# Side-chain swaps in a minibinder against a DUF2591 protein

The target was a DUF2591 domain-containing protein.

Target sequence: MSETVEVKIWDLEGAALNWAVAMAEGEEVIVHDIGQYRYDVRGGIHCCKYGCTFGPRSITEEVERYEPSDSWAQGGPLIEKHRFEFEWIGSDWHGEPLRFFTACGCDMPADAASAGPTHLIAACRAIVRAKLGETINVPAELIK

Starting binder sequence: SIMERIKEILAKIAETGVIPDDDMGYLLENTNKALYALFYRDVKRAKTKAEREKAAASYLKDIQ

Modelled complex:
């Protein structure tokens, strides 16, 4: 039985956000520590997918990071699927720097709109908000 | 209190449709910037007082 932590959508980032996207999108994922090898500069505990690549098919041998909030290859299809609208909020009319994208998909209610420092983070937060709500239980291992 | 002042600010913004300098600074000091950015967008897009009231209510809920 894994421990979970309740997190508000506005605090979701990194591996926790990727996990939440997997839950919202119905992707089958595991929590896996890939930081065992020094050659992997993005090591540590990640949300990962089993056996989704070519080669020998062993669950333990073919695990890749599921990271739609950080990878355009994974997140771009989600942006297209949900037909996201974005707006860049660089600063307000007082000149205060904000530097956030707002995001809302065409297949979700307007009040699921979310914001983040990148297109991918903003879109992933909106997907999670639309499907799972404004708070989310994530595996404690993914909270750093 | 911080929350009482935020509620006063939000009521003023819903009524007027603008965010004054002093009020913007207070919100940024006391709430998450991503939430403020989304609220700013919603106020800017709103066409009616009712839409601004909805945006303010959503923002207030999210900062608690």
């Amino acid at each position: 039985m894994s421990e979970t932590v309740e997190v508000k959508i506005w605090d979701l980032e990194g591996a926790a956000l990727n996990w939440a996207v997997a839950m919202a999108e119905g992707e089958e994922v595991i929590v896996h520590d890939i930081g065992q090898y020094r050659y992997d500069v993005r090591g540590g505990i990640h949300c990962c997918k089993y056996g989704c690549t070519f080669g020998p098919r062993s669950i333990t041998e073919e695990v890749e990071r599921y990271e739609p909030s950080d990878s355009w290859a994974q997140g771009g299809p989600l942006i297209e699927k949900h037909r996201f609208e974005f707006e860049w909020i660089g600063s307000d009319w007082h000149g205060e720097p904000l530097r956030f994208f707002t995001a809302c998909g065409c297949d979700m209610p307007a009040d699921a709109a979310s914001a983040g420092p990148t297109h991918l983070i903003a879109a992933c937060r909106a997907i999670v908000r639309a499907k799972l709500g404004e708070t989310i239980n994530v595996p404690a291992e993914l909270i750093k | 209190s911080i929350m009482e002042r935020i509620k006063e600010i939000l009521a003023k913004i819903a009524e007027t449709g603008v965010i004054p300098d002093d009020d913007m600074g207070y919100l940024l000091e006391n709430t998450n910037k991503a939430l403020y950015a989304l609220f700013y967008r919603d106020v800017k897009r709103a066409k009616t007082k009712a839409e601004r009231e909805k945006a303010a209510a959503s923002y207030l809920k999210d900062i608690q």

All structures and binding outcomes here were predicted by computation, and none was measured in an experiment.

## The surface around target Trp10

Round 1 tried Asp62Val in binder helix 4, where the aspartate lay against target Trp10 and formed a salt bridge with Arg129, close to the like-charged Glu134. The predicted outcome was no real change in binding, so the starting design stayed. Valine kept only the Trp10 contact. Relief from charge repulsion may have offset the lost bridge.

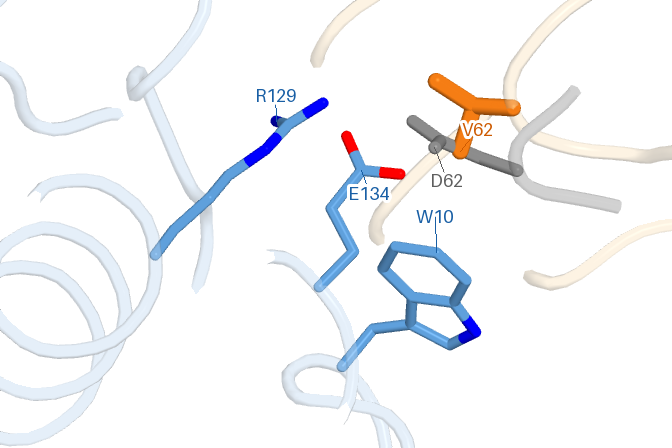
Asp62Val, with the old side chain in gray, the new one in orange, and target Trp10, Arg129 and Glu134 in blue. The close-ups each come from a single predicted structure, whose polar contacts are dashed; the text counts only contacts that most of the models share.

Round 2 paired Ala34Ser and Leu35Ala in binder helix 3. The alanine had touched target Phe100 and Ala115, and the leucine Trp10. Predicted affinity rose, making this the best design so far. Ser34 added contact with target Trp10 and a hydrogen bond to Arg125, while Ala35 still reached Trp10. Either the new bond or reduced bulk beside the tryptophan could have helped.

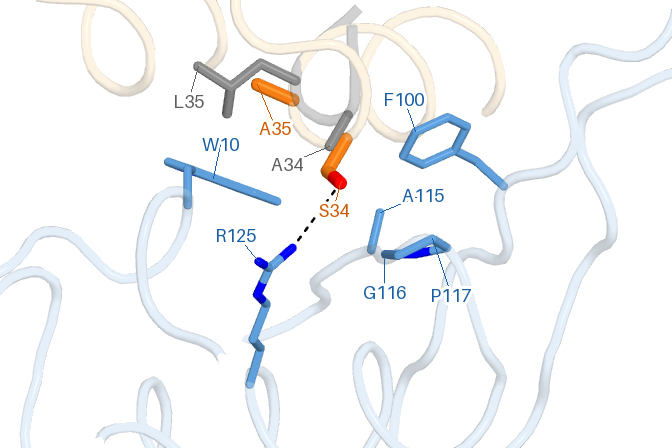
Ala34Ser and Leu35Ala beside target Trp10, Phe100, Ala115 and Arg125.

Round 3 combined Ser34Asp with Asp62Lys, replacing the binder's partners for target Arg125 and Arg129. The computed effect on binding was strongly detrimental. Asp34 formed a salt bridge with target Arg125 but lost Trp10 and Phe100, and Lys62 retained only packing against Trp10. A carboxylate probably suited the aromatic surroundings poorly, and lysine may have been unwelcome near an arginine.

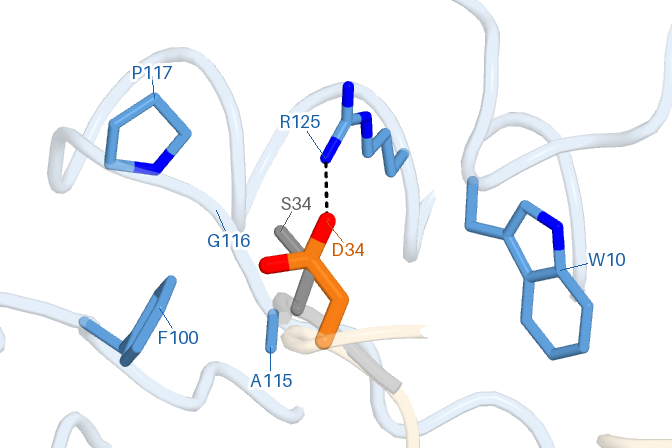
Ser34Asp among target Trp10, Phe100, Ala115 and Arg125.

Round 4 tested Asp62Pro, removing an aspartate that hydrogen-bonded to target Trp10 and paired with Arg129. In silico, the swap lowered affinity. Proline still touched Trp10 but made neither polar interaction. Since valine had been tolerated without them, proline's tendency to distort a helix was the likelier cause.

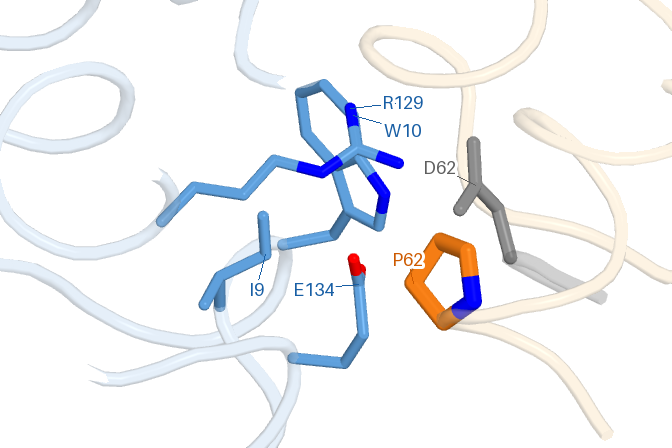
Asp62Pro near target Ile9, Trp10, Arg129 and Glu134.

Round 5 made Leu38Met in binder helix 3, where leucine nestled against target Trp10, Thr102 and Ala113. There was reason to expect much weaker binding. Methionine reached target Ser114 and Ala115 as well, but binder Arg41 lost contact with target Glu87, and binder Asp62 lost its salt bridge. The longer, more flexible chain apparently fitted less well than branched leucine.

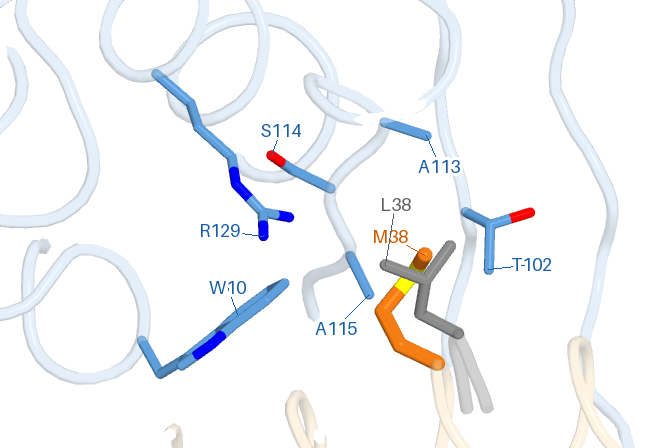
Leu38Met against target Trp10, Thr102, Ala113, Ser114 and Ala115.

Round 6 introduced Ser34Tyr at the serine lying among target Trp10, Phe100, Ala115 and Arg125. With this swap, the modelled binder appeared to bind less tightly. Tyrosine extended to target Gly116 and Pro117 but gave up the Arg125 hydrogen bond, and binder Asn32 lost its bond to the Trp10 backbone. The ring may have pushed neighboring contacts apart.

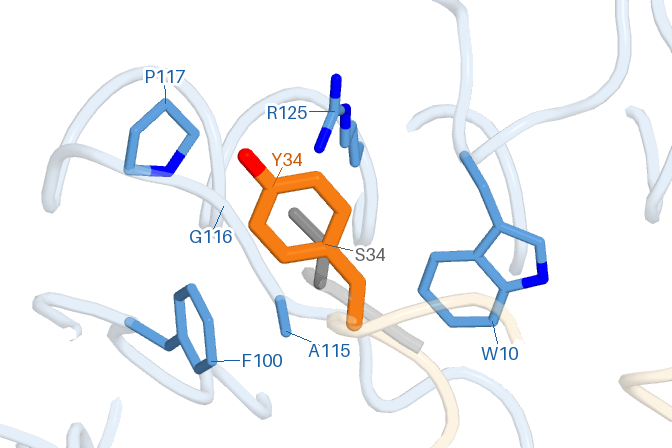
Ser34Tyr beside target Trp10, Phe100, Gly116 and Pro117.

## The target's Trp93 loop and neighboring strands

Round 7 joined Met24Glu, in binder helix 2, with Ser34Ala. Methionine had rested on target Trp93, and serine had bonded to Arg125. The predicted outcome was a gain in binding, and both swaps were carried forward alongside Ala35. Glu24 hydrogen-bonded to target Ser91, while Ala34 kept the packing against Trp10, Phe100 and Ala115. A polar residue by the loop and a nonpolar one by the aromatic rings may each have helped, but their effects were not separated.

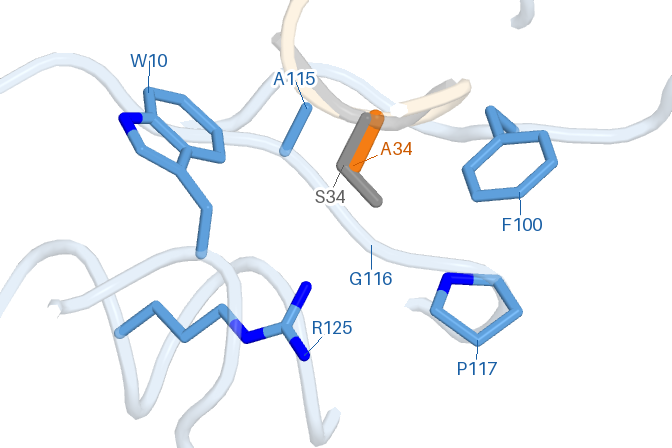
Ser34Ala among target Trp10, Phe100, Ala115 and Arg125.

Round 8 coupled Glu29Lys in binder helix 2 with Tyr36Arg in helix 3. Glutamate had hydrogen-bonded to target Trp93, and tyrosine had grazed Leu98. Relative to the best design so far, predicted affinity fell sharply. Lys29 found no stable partner, Arg36 formed a salt bridge with target Asp92, and the binder shifted on the target. The new bridge seemingly could not compensate for hydrogen bonds lost at binder positions 24, 29 and 32.

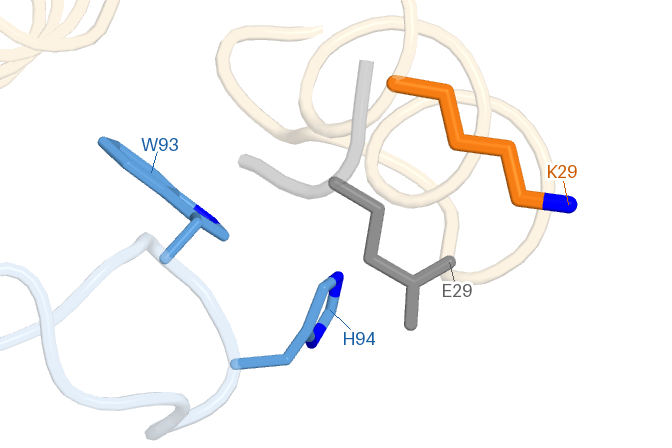
Glu29Lys near target Trp93 and His94.

Round 9 tried Leu28Met in binder helix 2 and Arg41His in helix 3. Leucine had touched target Leu98, and arginine Glu87 and Thr102. The computed effect on binding was detrimental. Both new residues kept those contacts, with Met28 also reaching target Trp93 and His41 hydrogen-bonding to Glu87, so the contacts did not explain the loss.

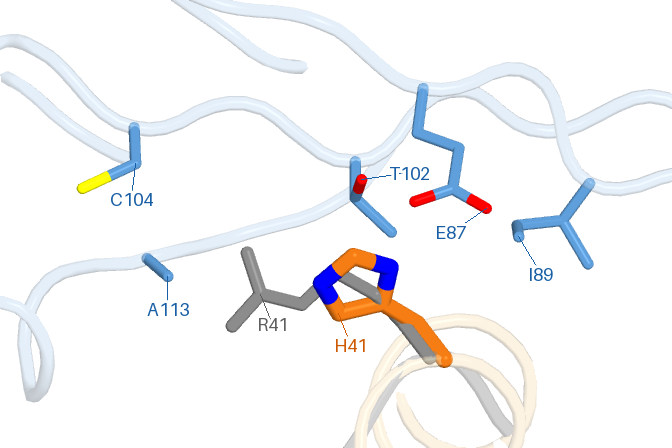
Arg41His beside target Glu87, Ile89 and Thr102.

Round 10 placed Asp21Trp and Gly25Phe in binder helix 2, where both old residues only brushed target Trp93. In silico, the pair reduced affinity. Phe25 settled against target Trp93 and His94, whereas Trp21 made no lasting contact. Leaving a large hydrophobic ring without a partner may have cost more than the added packing returned.

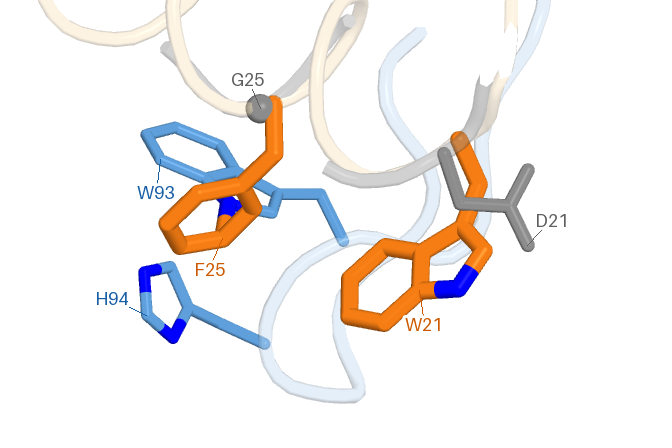
Gly25Phe and Asp21Trp near target Trp93 and His94.

## The contact faces of binder helices 3 and 4

Round 11 combined Ala34Trp with Gln64Glu at the binder's C terminus. Alanine had sat against target Trp10, Phe100 and Ala115, and glutamine had made a backbone hydrogen bond to Lys8. Binding was expected to be far weaker. Trp34 reached target Gly116 and Pro117, but binder Asn32 and Asp62 lost their hydrogen bonds to Trp10, and Glu64 scarcely met Lys8. The resemblance to round 6 suggested crowding at position 34, although the terminal swap could have contributed.

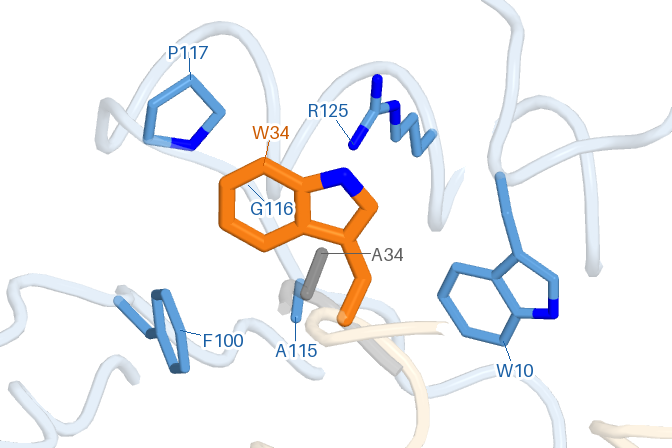
Ala34Trp among target Trp10, Phe100, Gly116 and Pro117.

Round 12 paired Arg41His with Asp62Tyr. Arginine had lain along target Glu87 and Thr102, while aspartate had bonded to Trp10 and Arg129. The modelled binder appeared to hold the target much less tightly. His41 again hydrogen-bonded to target Glu87, and Tyr62 merely leaned on Trp10. The loss exceeded that of round 9, hinting that the bulky tyrosine carried a cost, though neither swap was tested alone.

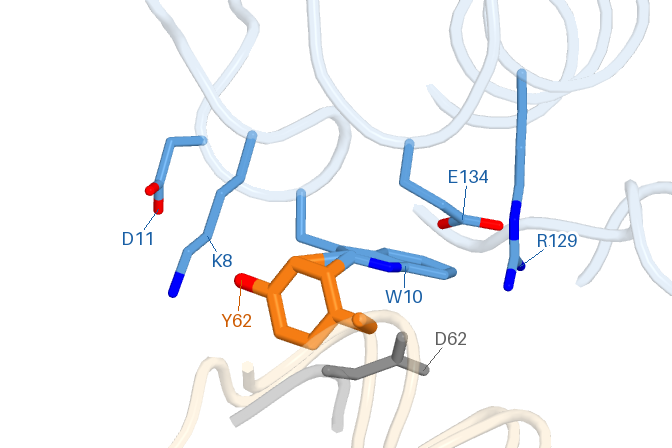
Asp62Tyr near target Lys8, Trp10, Arg129 and Glu134.

Round 13 changed the same arginine by itself, placing Arg41Val opposite target Glu87 and Thr102. The predicted outcome was a loss of binding. Valine touched both residues, while binder Glu24 lost its bond to target Ser91. A long, positive side chain probably complemented this acidic edge better, which would also fit the histidine variants.

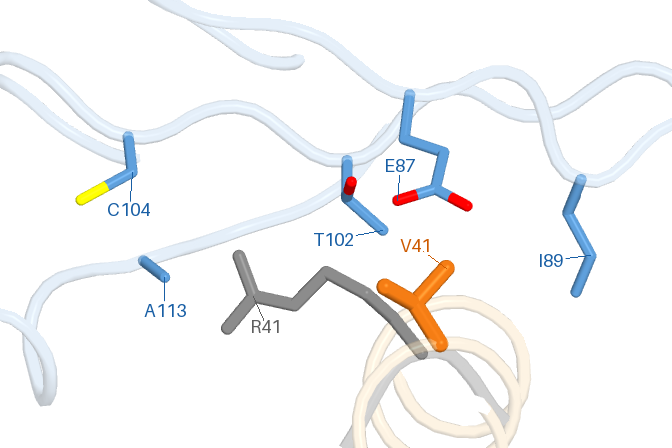
Arg41Val beside target Glu87, Ile89 and Thr102.

## The patches at target Trp93 and Trp10

Round 14 made Gly25Ala and Glu29Arg. Glycine had skimmed target Trp93, and glutamate had hydrogen-bonded to it. Predicted affinity stayed about level, and the round 7 variant remained the best design so far. Ala25 rested on the ring while Arg29 hardly reached it, so added packing may have balanced the lost bond. This tolerance of a positive residue at position 29 cast suspicion on Tyr36Arg in round 8.

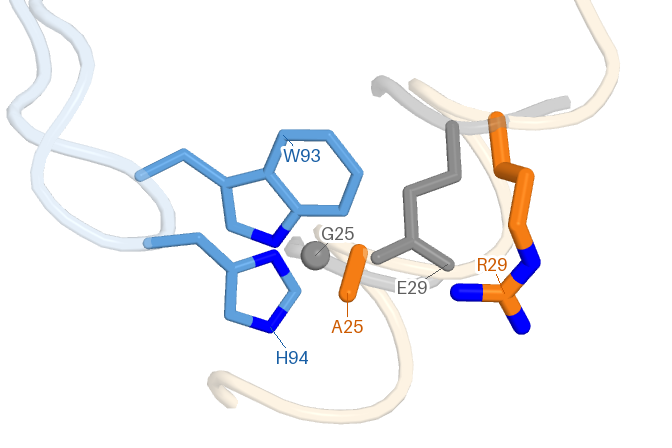
Glu29Arg and Gly25Ala near target Trp93 and His94.

Round 15 tested Lys61Arg in binder helix 4, where lysine made only glancing contact with target Lys8. The computed effect on binding was favorable, and the swap was kept. Arginine's contact was just as faint. Elsewhere, binder Val18 and Ile19 met target Trp93, and Ile19 gained a backbone hydrogen bond to His94, while contacts with target Ser91 and Leu98 disappeared. The binder may have settled differently, but nothing at the swapped position explained the gain.

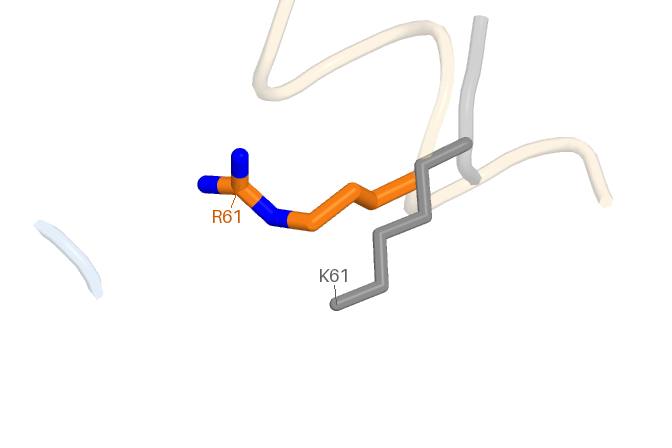
Lys61Arg, with no target residue close enough to be drawn.

Round 16 combined Glu29Gln with Asp62Asn. The glutamate by then had no consistent target partner, whereas the aspartate bonded to target Lys8, Trp10 and Arg129. The modelled binder appeared to bind about as tightly, and neither swap was kept. Gln29 remained unengaged, and Asn62 lay against target Trp10 and hydrogen-bonded to Arg129. As in round 1, shedding a negative charge near target Glu134 may have compensated for the salt bridge.

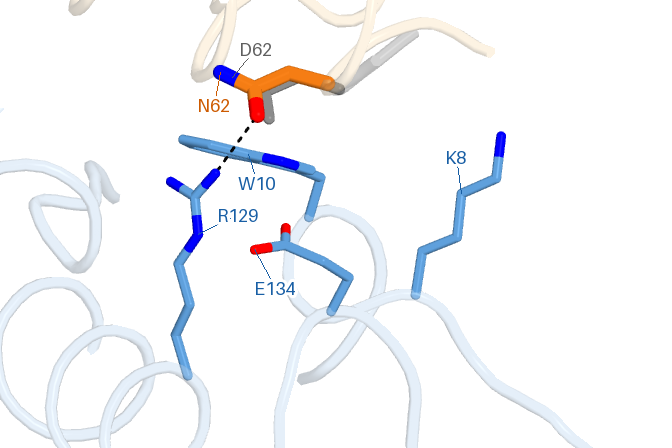
Asp62Asn near target Lys8, Trp10, Arg129 and Glu134.

Round 17 introduced Ala34Asp and Ala35Val. Both alanines had touched target Trp10, and Ala34 also met Phe100 and Ala115. In silico, the pair greatly lowered affinity. Asp34 again paired with target Arg125 and lost Phe100, while Val35 stayed on Trp10. Binder Val18 and Ile19 also let go of the target loop. Partly burying a charge was a plausible cause, though valine's extra bulk could have shared the blame.

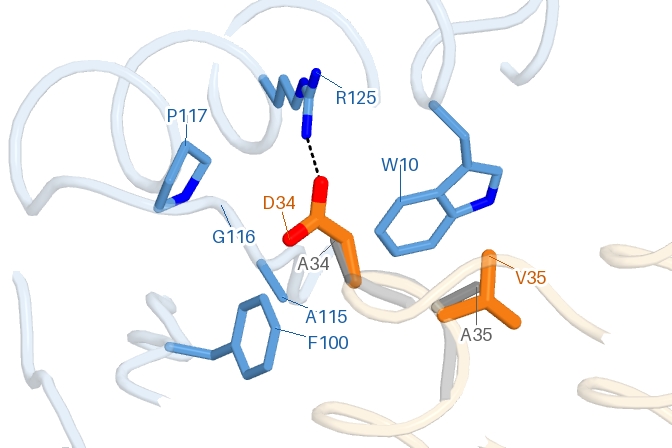
Ala34Asp and Ala35Val beside target Trp10, Phe100, Ala115 and Arg125.

## The interface as a whole

The best design overall came from round 15. It differed from the start by Met24Glu, Leu35Ala and Lys61Arg, and was predicted to bind far better, with a confidently modelled interface.

Final binder sequence: SIMERIKEILAKIAETGVIPDDDEGYLLENTNKAAYALFYRDVKRAKTKAEREKAAASYLRDIQ

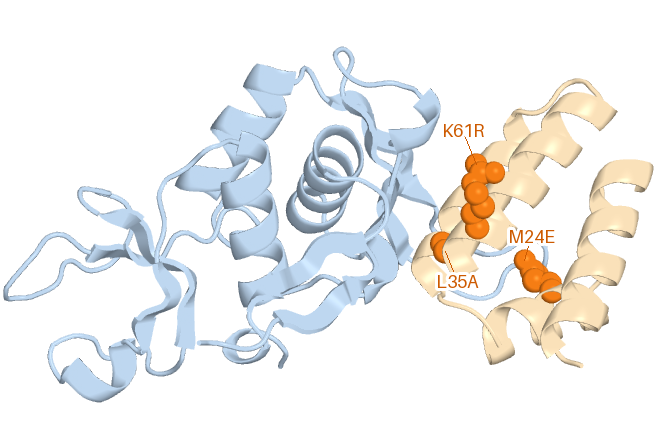
The final complex, with the target in pale blue, the binder in pale orange and side chains that differ from the start as orange spheres.

The predictions favored a compact, largely nonpolar face on binder helix 3. Ala34 and Ala35 lay against target Trp10, Ala37 against Ile89, Leu98 and Phe100, and Leu38 against Trp10, Thr102 and Ala113. Further along, the long, positive binder Arg41 suited the edge around target Glu87, which also paired with binder Arg45.

On one flank, the favored design met the target's Trp93 loop with hydrophobic Val18, Ile19 and Tyr40 and a hydrogen-bonding Glu24. On the other, arginine was preferred to lysine at binder position 61, while position 62 accepted modestly sized aspartate, asparagine or valine beside target Trp10.

The predictions argued against aromatic or acidic residues at binder position 34, methionine at 38, shorter uncharged residues at 41 and proline at 62. Paired swaps also cast doubt on arginine at 36, lysine or tyrosine at 62, and large rings at 21 and 25. Overall, they favored preserving the close fit around target Trp10 and Phe100 over adding bulk or salt bridges.